# Designing a small protein binder for a 4'-phosphopantetheinyl transferase domain

The target was a 4'-phosphopantetheinyl transferase domain-containing protein from Prevotellaceae, possibly represented here by a single domain.

Target sequence: MIYLNDHLDQLDVEHALSLLSEQRRQQALAFKHDLGRRTCVAAYLLLCEGLQREFGIMEPPVFSYGEHGKPFIVGHPDICFNMSHCREAAICVIDSYPVGVDIESMRGYREALVRHTMSDDELLQIGQSANPELEFVRLWTMKEAVQKRSGEGIRSDMKSVLDGAGRVDTVVSADQRYVYSVAYSDQ

Starting binder sequence: EVTLVKSEDEGNPTYEVYDPDFRFRFYGVEDEDGNPVYIMHANGDYYDGFDDDDDDDPFREIPEEDFEDFLSRLIEALEELDEALQ

The predicted pose of the binder on its target:
Amino acid sequence: MIYLNDHLDQLDVEHALSLLSEQRRQQALAFKHDLGRRTCVAAYLLLCEGLQREFGIMEPPVFSYGEHGKPFIVGHPDICFNMSHCREAAICVIDSYPVGVDIESMRGYREALVRHTMSDDELLQIGQSANPELEFVRLWTMKEAVQKRSGEGIRSDMKSVLDGAGRVDTVVSADQRYVYSVAYSDQ
Amino acid sequence: EVTLVKSEDEGNPTYEVYDPDFRFRFYGVEDEDGNPVYIMHANGDYYDGFDDDDDDDPFREIPEEDFEDFLSRLIEALEELDEALQ
Repeated sequence: MIYLNDHLDQLDVEHALSLLSEQRRQQALAFKHDLGRRTCVAAYLLLCEGLQREFGIMEPPVFSYGEHGKPFIVGHPDICFNMSHCREAAICVIDSYPVGVDIESMRGYREALVRHTMSDDELLQIGQSANPELEFVRLWTMKEAVQKRSGEGIRSDMKSVLDGAGRVDTVVSADQRYVYSVAYSDQ
Repeated sequence: EVTLVKSEDEGNPTYEVYDPDFRFRFYGVEDEDGNPVYIMHANGDYYDGFDDDDDDDPFREIPEEDFEDFLSRLIEALEELDEALQ
């Protein structure tokens, strides 16, 4: 299930800090900027909401991390989830199978990065789009979500990431401020 | 704990720096004029305030001559944050 908060400015950070594990609270308090603290807190609380609603788990989750930094819930290795956030929003996806999510702000794109990360077919797709910036962000979020689903870390061949990637769902926000993609596992 | 991973794609280096809460990727590429640069992507705009008002751009360009210093400062900032959390 997908949990989204795109009203980060409405978060009562002081109250929210009281809902975190001790470790997560210290992480949030170490941020120098309100935006970083706010997104750190928001993403964690979306996971807390999902754990409560789907599993009845009330204890704030404690993370362990895979070899390449993907978090797992201590004591619940069968609960698959992934989190992401951008300036505008935080998102958490919870599933029965490995899942990845990436959310990105709509910004101008860097041509050098597009050439480096997109295949020839994808470059054509971007160039033929009525909104090339949106098409880049869509493809970028899809690639990031697929990589995050695996938990295998950075890949040297970004151009082929979507080959055989399976189900990837993409959503553009109604106000076009952000895009997110979710990479599911079949089964 | 801060982890640095390097890989290459067609001779172009790619770096990933992460700890439990942050991930930064740097793609070694050439700009329009053929100058070597690194494009930084921060997952979710998490990088802590060692950067100025332009941190609302998820894809930041770093000249190659500045990259080693930038990377060192980033790793140091993340290690300080990690120590503060202990």

All structures and binding effects described here were computed, and none was measured.

## Trial 1: I39M, N43H, L85F

Together, I39M, N43H and L85F were predicted to impair binding, so the starting design was retained. In the binder, I39 on strand 4 had rested against target R110 and L113, loop residue N43 had grazed target S84, D102 and K148, and helical L85 had met target Q26, Q27 and A30. The variant could not be placed reliably on the target, leaving the responsible change unknown.

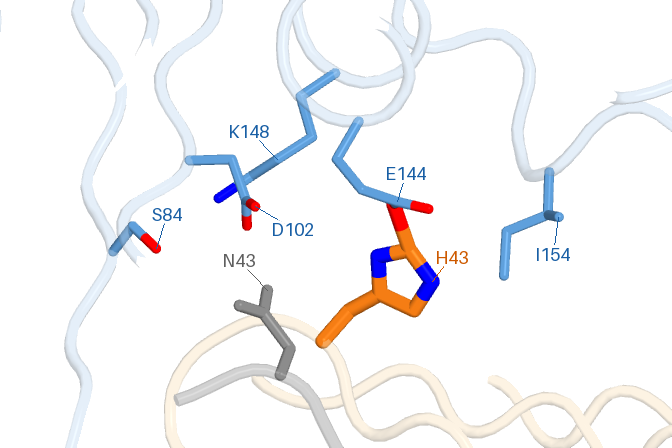
Binder change N43H near target S84, D102 and K148, with the old side chain gray, the new one orange and target residues blue. Only one of the repeated predictions is pictured each time, with dashes for its possible hydrogen bonds; the text follows the consensus of the predictions, so the two can differ.

## Trial 2: E10Q, P20R

The loop changes E10Q and P20R were predicted to boost binding, and both were carried forward. Binder E10 had only brushed target K159, whereas neutral Q10 lay against it and hydrogen-bonded to the backbone of target H116. Binder R20 kept the proline's contact with target Y65.

Elsewhere, binder R25 and H41 gained hydrogen bonds to target Q147 and W140, respectively. The glutamine offered a plausible explanation, since its amide can donate hydrogen bonds that a carboxylate cannot, but neither change was tested alone.

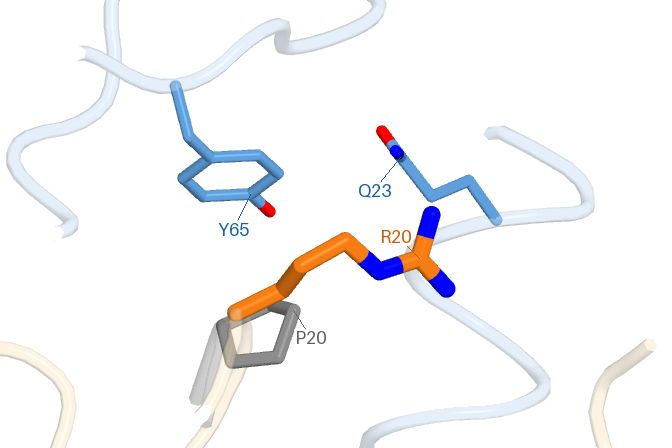
Binder change P20R with target Q23 and Y65.

## Trial 3: L81I

L81I, in the binder's helix, left computed binding essentially unchanged and was not adopted. Both side chains touched target A30. Moving the branch point of a hydrophobic side chain without changing its size apparently mattered little here.

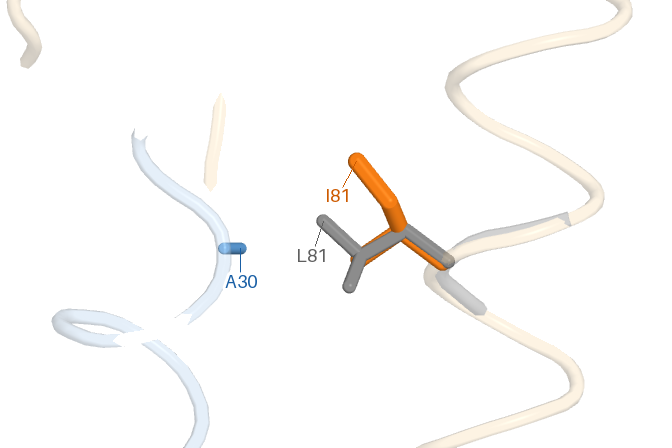
Binder change L81I beside target A30.

## Trial 4: V29Q, Y47W

With V29Q and Y47W, computed binding went down sharply, and the pair was discarded. Binder V29 on strand 3 had nestled against target A112 and H116, while loop residue Y47 had leaned on target F31. No dependable bound arrangement emerged for the variant. A polar amide might have suited the valine's site poorly, or tryptophan might have crowded the loop.

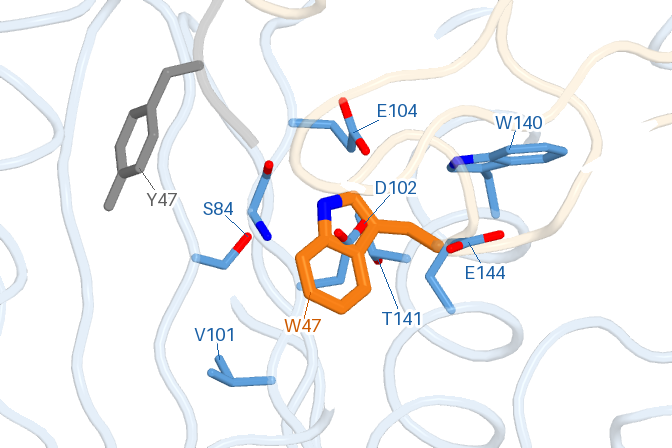
Binder change Y47W, overlaid on the earlier design's pose, with target D102, E104, W140 and E144.

## Trial 5: V5E, D9S

V5E and D9S, both on strand 1, were predicted to bind about as well as the best design so far, which stayed in place. Binder V5 had lacked a steady partner, and E5 hydrogen-bonded to target H68. Binder S9 bonded to the backbone of target S156 but gave up the aspartate's contact with H116. Binder H41 also lost its hydrogen bond to target W140, so gains and losses may have cancelled.

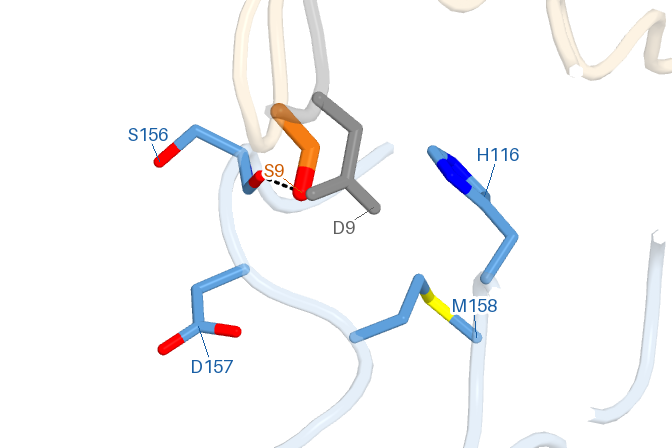
Binder change D9S with target H116, S156, D157 and M158.

## Trial 6: E16M, D45P, Y47G

The combination of E16M, D45P and Y47G was predicted to diminish binding greatly and was rejected. Binder E16 on strand 2 had hydrogen-bonded to the backbone of target I154. In the binder's loop, D45 had formed a salt bridge with target R24, and Y47 had touched target F31.

The variant's placement was too uncertain to read new contacts. However, the changes removed both carboxylates and an aromatic ring, and proline and glycine could also have reshaped the loop.

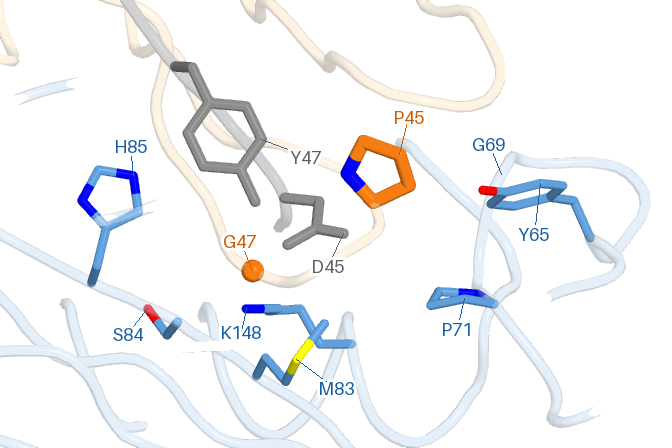
Binder changes D45P and Y47G with target Y65, S84, H85 and K148.

## Trial 7: D48E

Computed binding went up with the single loop change D48E, which joined the best design so far. Binder D48 had only skimmed target F31 and H33, while E48 settled against H33. Glutamate carries the same charge on a longer side chain, so added reach was the likely benefit. The gain came despite binder D56 losing contact with target R87.

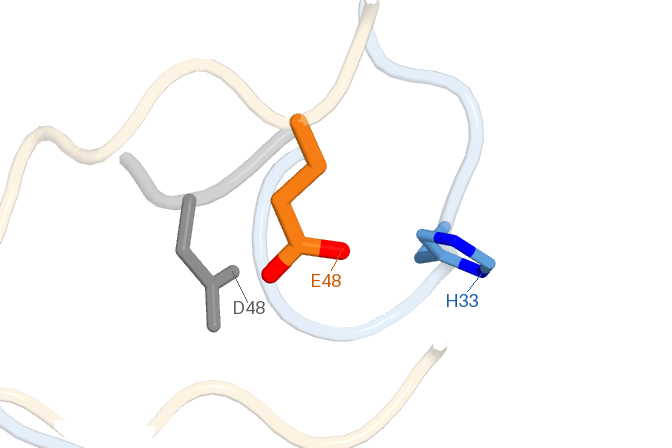
Binder change D48E beside target H33, with the old binder overlaid on the new pose.

## Trial 8: Y18T, L81F

Y18T and L81F were predicted to improve binding, and both were kept. On binder strand 2, the smaller T18 still touched target H68 but lost the tyrosine's contact with G69 and its hydrogen bond to the E67 backbone. In the helix, binder L81 had hardly reached target A30, whereas F81 lay against both Q27 and A30.

Binder D21 also gained a hydrogen bond to target Q27, and binder R23 traded a bond to the target H68 backbone for a salt bridge with E144. Since isoleucine at 81 had made no difference, the ring's greater reach may have helped, although its effect was not separated from Y18T.

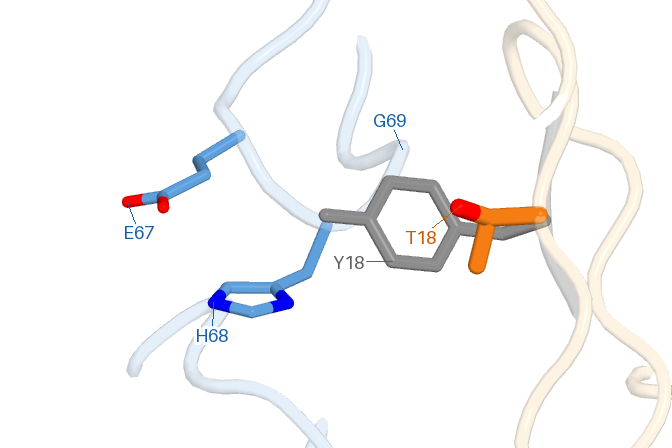
Binder change Y18T with target E67, H68 and G69.

## Trial 9: Y27N, V29W, G49W

A variant carrying Y27N, V29W and G49W was predicted to bind far worse and was set aside. On binder strand 3, Y27 had covered target L113 and W140, but N27 found no lasting partner. Binder W29 kept the valine's contact with target H116 and lost A112, while loop residue W49 merely grazed target F31, K32 and H33.

Binder D9 and D21 lost hydrogen bonds as well. Uncovering the target's hydrophobic patch probably contributed, and the added bulk bought little contact.

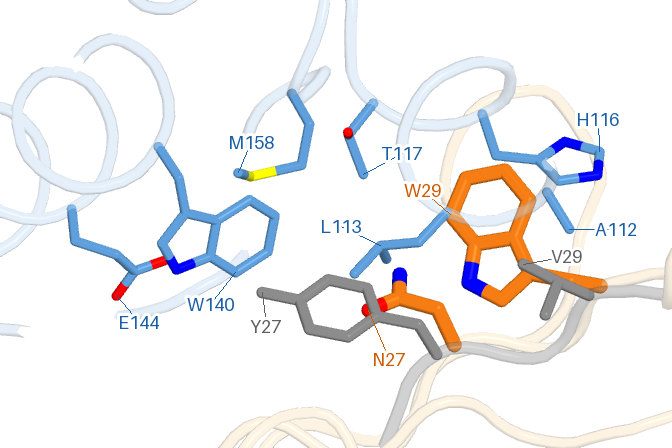
Binder changes Y27N and V29W with target A112, L113, H116 and W140.

## Trial 10: E16D, D57M, F59L

E16D, D57M and F59L were predicted to impair binding severely, so none was retained. On binder strand 2, the shorter D16 still touched target I154 but no longer bonded to its backbone. Binder M57, in a loop, could not replace the aspartate's salt bridge with target R110.

On strand 5, binder L59 preserved the backbone hydrogen bond to target R110 and contact with G108 and L113, but it fell short of F136 and W140. Each change thus removed an interaction, and any could have contributed.

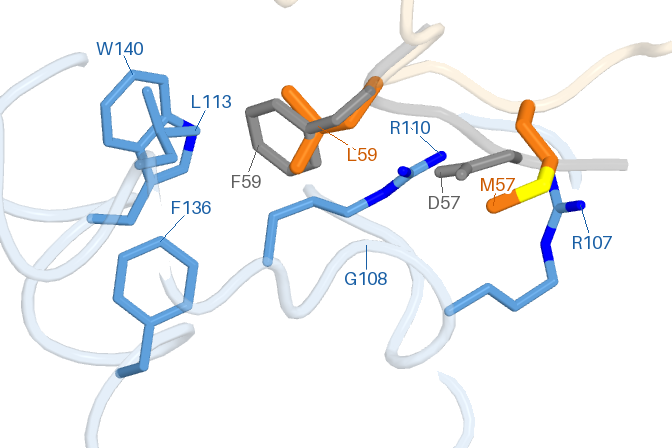
Binder changes F59L and D57M with target R107, R110, L113, F136 and W140.

## Trial 11: D45R, G49P

Computed binding dropped steeply with the loop changes D45R and G49P, and the best design so far was unchanged. Binder D45 had rested on target H85, whereas R45 lay against target R107, bringing like charges together. Binder P49 lost the glycine's faint contact with target K32.

The backbones of binder D55 and D56 also lost hydrogen bonds to target R87 and R107, respectively. Charge repulsion or a stiffened loop could have caused this wider disturbance.

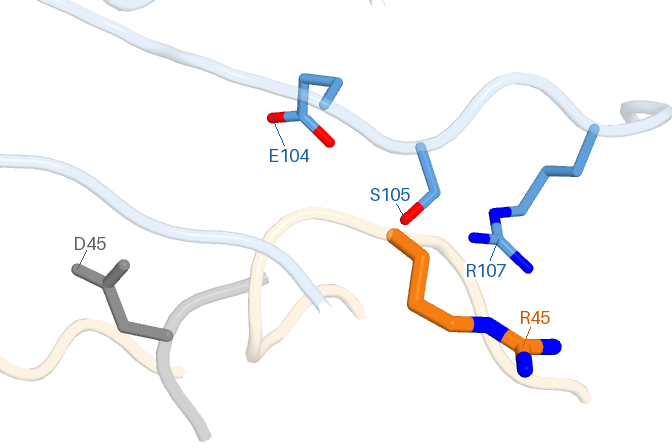
Binder change D45R with target E104, S105 and R107, with the old binder overlaid on the new pose.

## Trial 12: V5E, D21E, G44V

V5E, D21E and G44V were predicted to boost binding, and all were carried forward. On binder strand 1, E5 made fuller contact with target I154 than valine had. Loop residue E21 kept the salt bridge to target R24 and the hydrogen bond to Q27, and added a hydrogen bond to Y65. Binder V44, also in a loop, exchanged the glycine's backbone bond to target H85 for side-chain contact with F31 and H85.

Longer reach and added hydrophobic surface may have outweighed the losses, which included the bond from binder E16 to the target I154 backbone. V5E had brought no net gain alongside D9S, and its own contribution remained unclear.

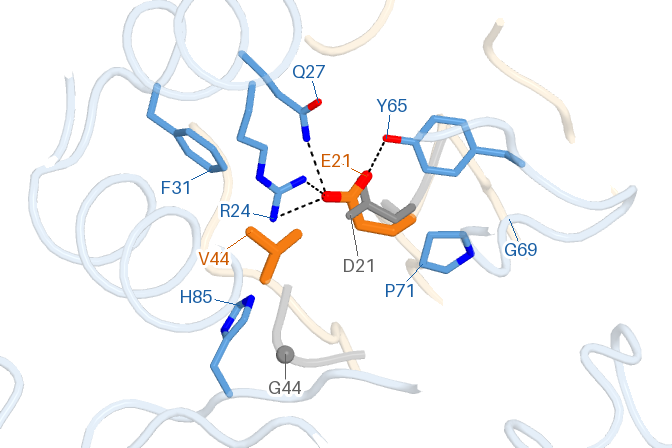
Binder changes D21E and G44V with target R24, Q27, F31, Y65 and H85.

## Trial 13: R25K, I39F

The design with R25K and I39F was predicted to bind much worse and was dropped. On binder strand 3, K25 kept the hydrogen bond to target Q147 and added a salt bridge with E144. On strand 4, F39 added target A112 to the isoleucine's contacts with R110 and L113.

These local gains did not explain the outcome. Farther away, binder D9 and Q10 lost their hydrogen bonds to the backbones of target M158 and H116, suggesting that the binder had shifted.

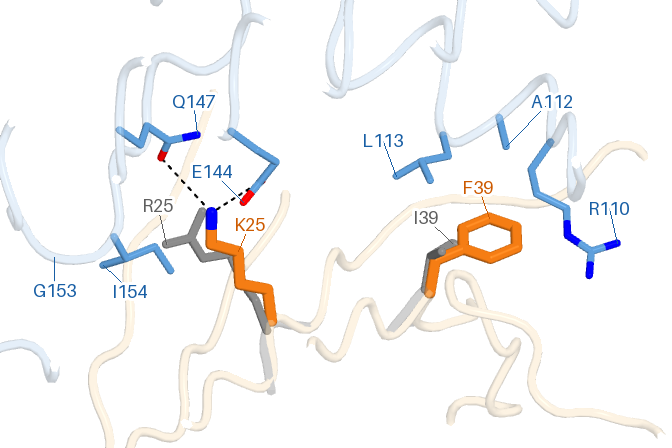
Binder changes I39F and R25K with target R110, A112, L113, E144 and Q147.

## Trial 14: Y47I

The loop change Y47I made no appreciable difference to computed binding and was not kept. Binder Y47 had been touching target H33, and I47 touched target F31 instead. An aromatic ring therefore seemed unnecessary here, although this did not establish whether tryptophan or glycine had been tolerated in the earlier combinations.

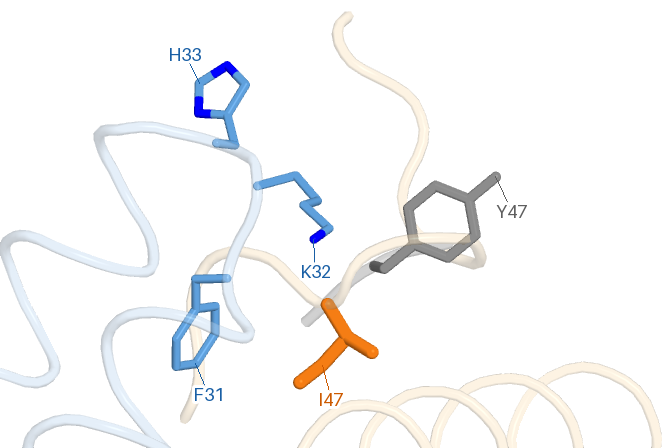
Binder change Y47I with target F31, K32 and H33.

## Trial 15: D9S, R25K, F50M

D9S, R25K and F50M were predicted to diminish binding and were not adopted. On binder strand 1, S9 bonded to the backbone of target S156 but lost the aspartate's contact with H116 and its bond to the M158 backbone. On strand 3, binder K25 exchanged the hydrogen bond to target Q147 for a salt bridge with E144, while binder R23 lost its own bridge to E144. Neither side chain at loop position 50 engaged the target consistently.

Lysine may simply have displaced a neighbor's salt bridge here. Both variants containing R25K fared poorly, but neither isolated it.

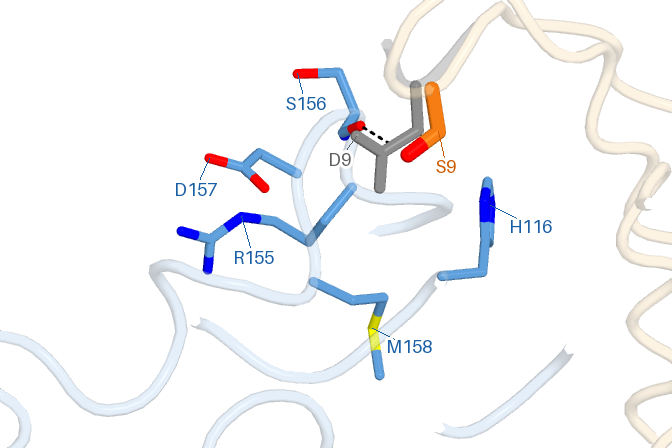
Binder change D9S with target H116, S156, D157 and M158.

## The final design

The best design overall came from trial 12. It carried V5E, E10Q, Y18T, P20R, D21E, G44V, D48E and L81F, and was predicted to bind far better than the start, with a confidently modelled interface.

Final binder sequence: EVTLEKSEDQGNPTYEVTDREFRFRFYGVEDEDGNPVYIMHANVDYYEGFDDDDDDDPFREIPEEDFEDFLSRLIEALEEFDEALQ

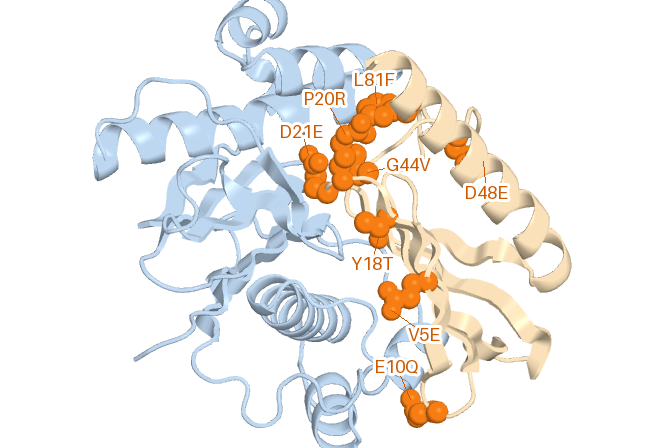
The final complex, with the target pale blue, the binder pale orange and side chains that differ from the start shown as orange spheres.

## What the predictions favor

The predictions favored hydrophobic cover over target A112, L113, H116, F136 and W140, supplied by aromatic binder residues Y27 and F59 and aliphatic V29 and I39. A second patch, around target Q27, A30 and F31, suited binder F22, F81 and L85, with V44 bridging F31 and H85.

Around these patches, acidic binder residues E21, D56 and D57 complemented the target's arginines, and binder R23 paired with target E144. Binder D9, Q10, R25 and H41 supplied hydrogen bonds. Glutamate in place of aspartate at binder position 48 was the only gain traced to a single change, although its contact with target H33 did not persist in the final model. Binder positions 47 and 81 both tolerated isoleucine.

The predictions disfavored combinations that shrank the aromatics at binder positions 27 or 59, replaced V29 or I39, removed the acid at 45 or 57, put proline in the loop at 45 or 49, or swapped R25 for lysine. These warnings all came from grouped changes, so they apply less certainly to any one residue.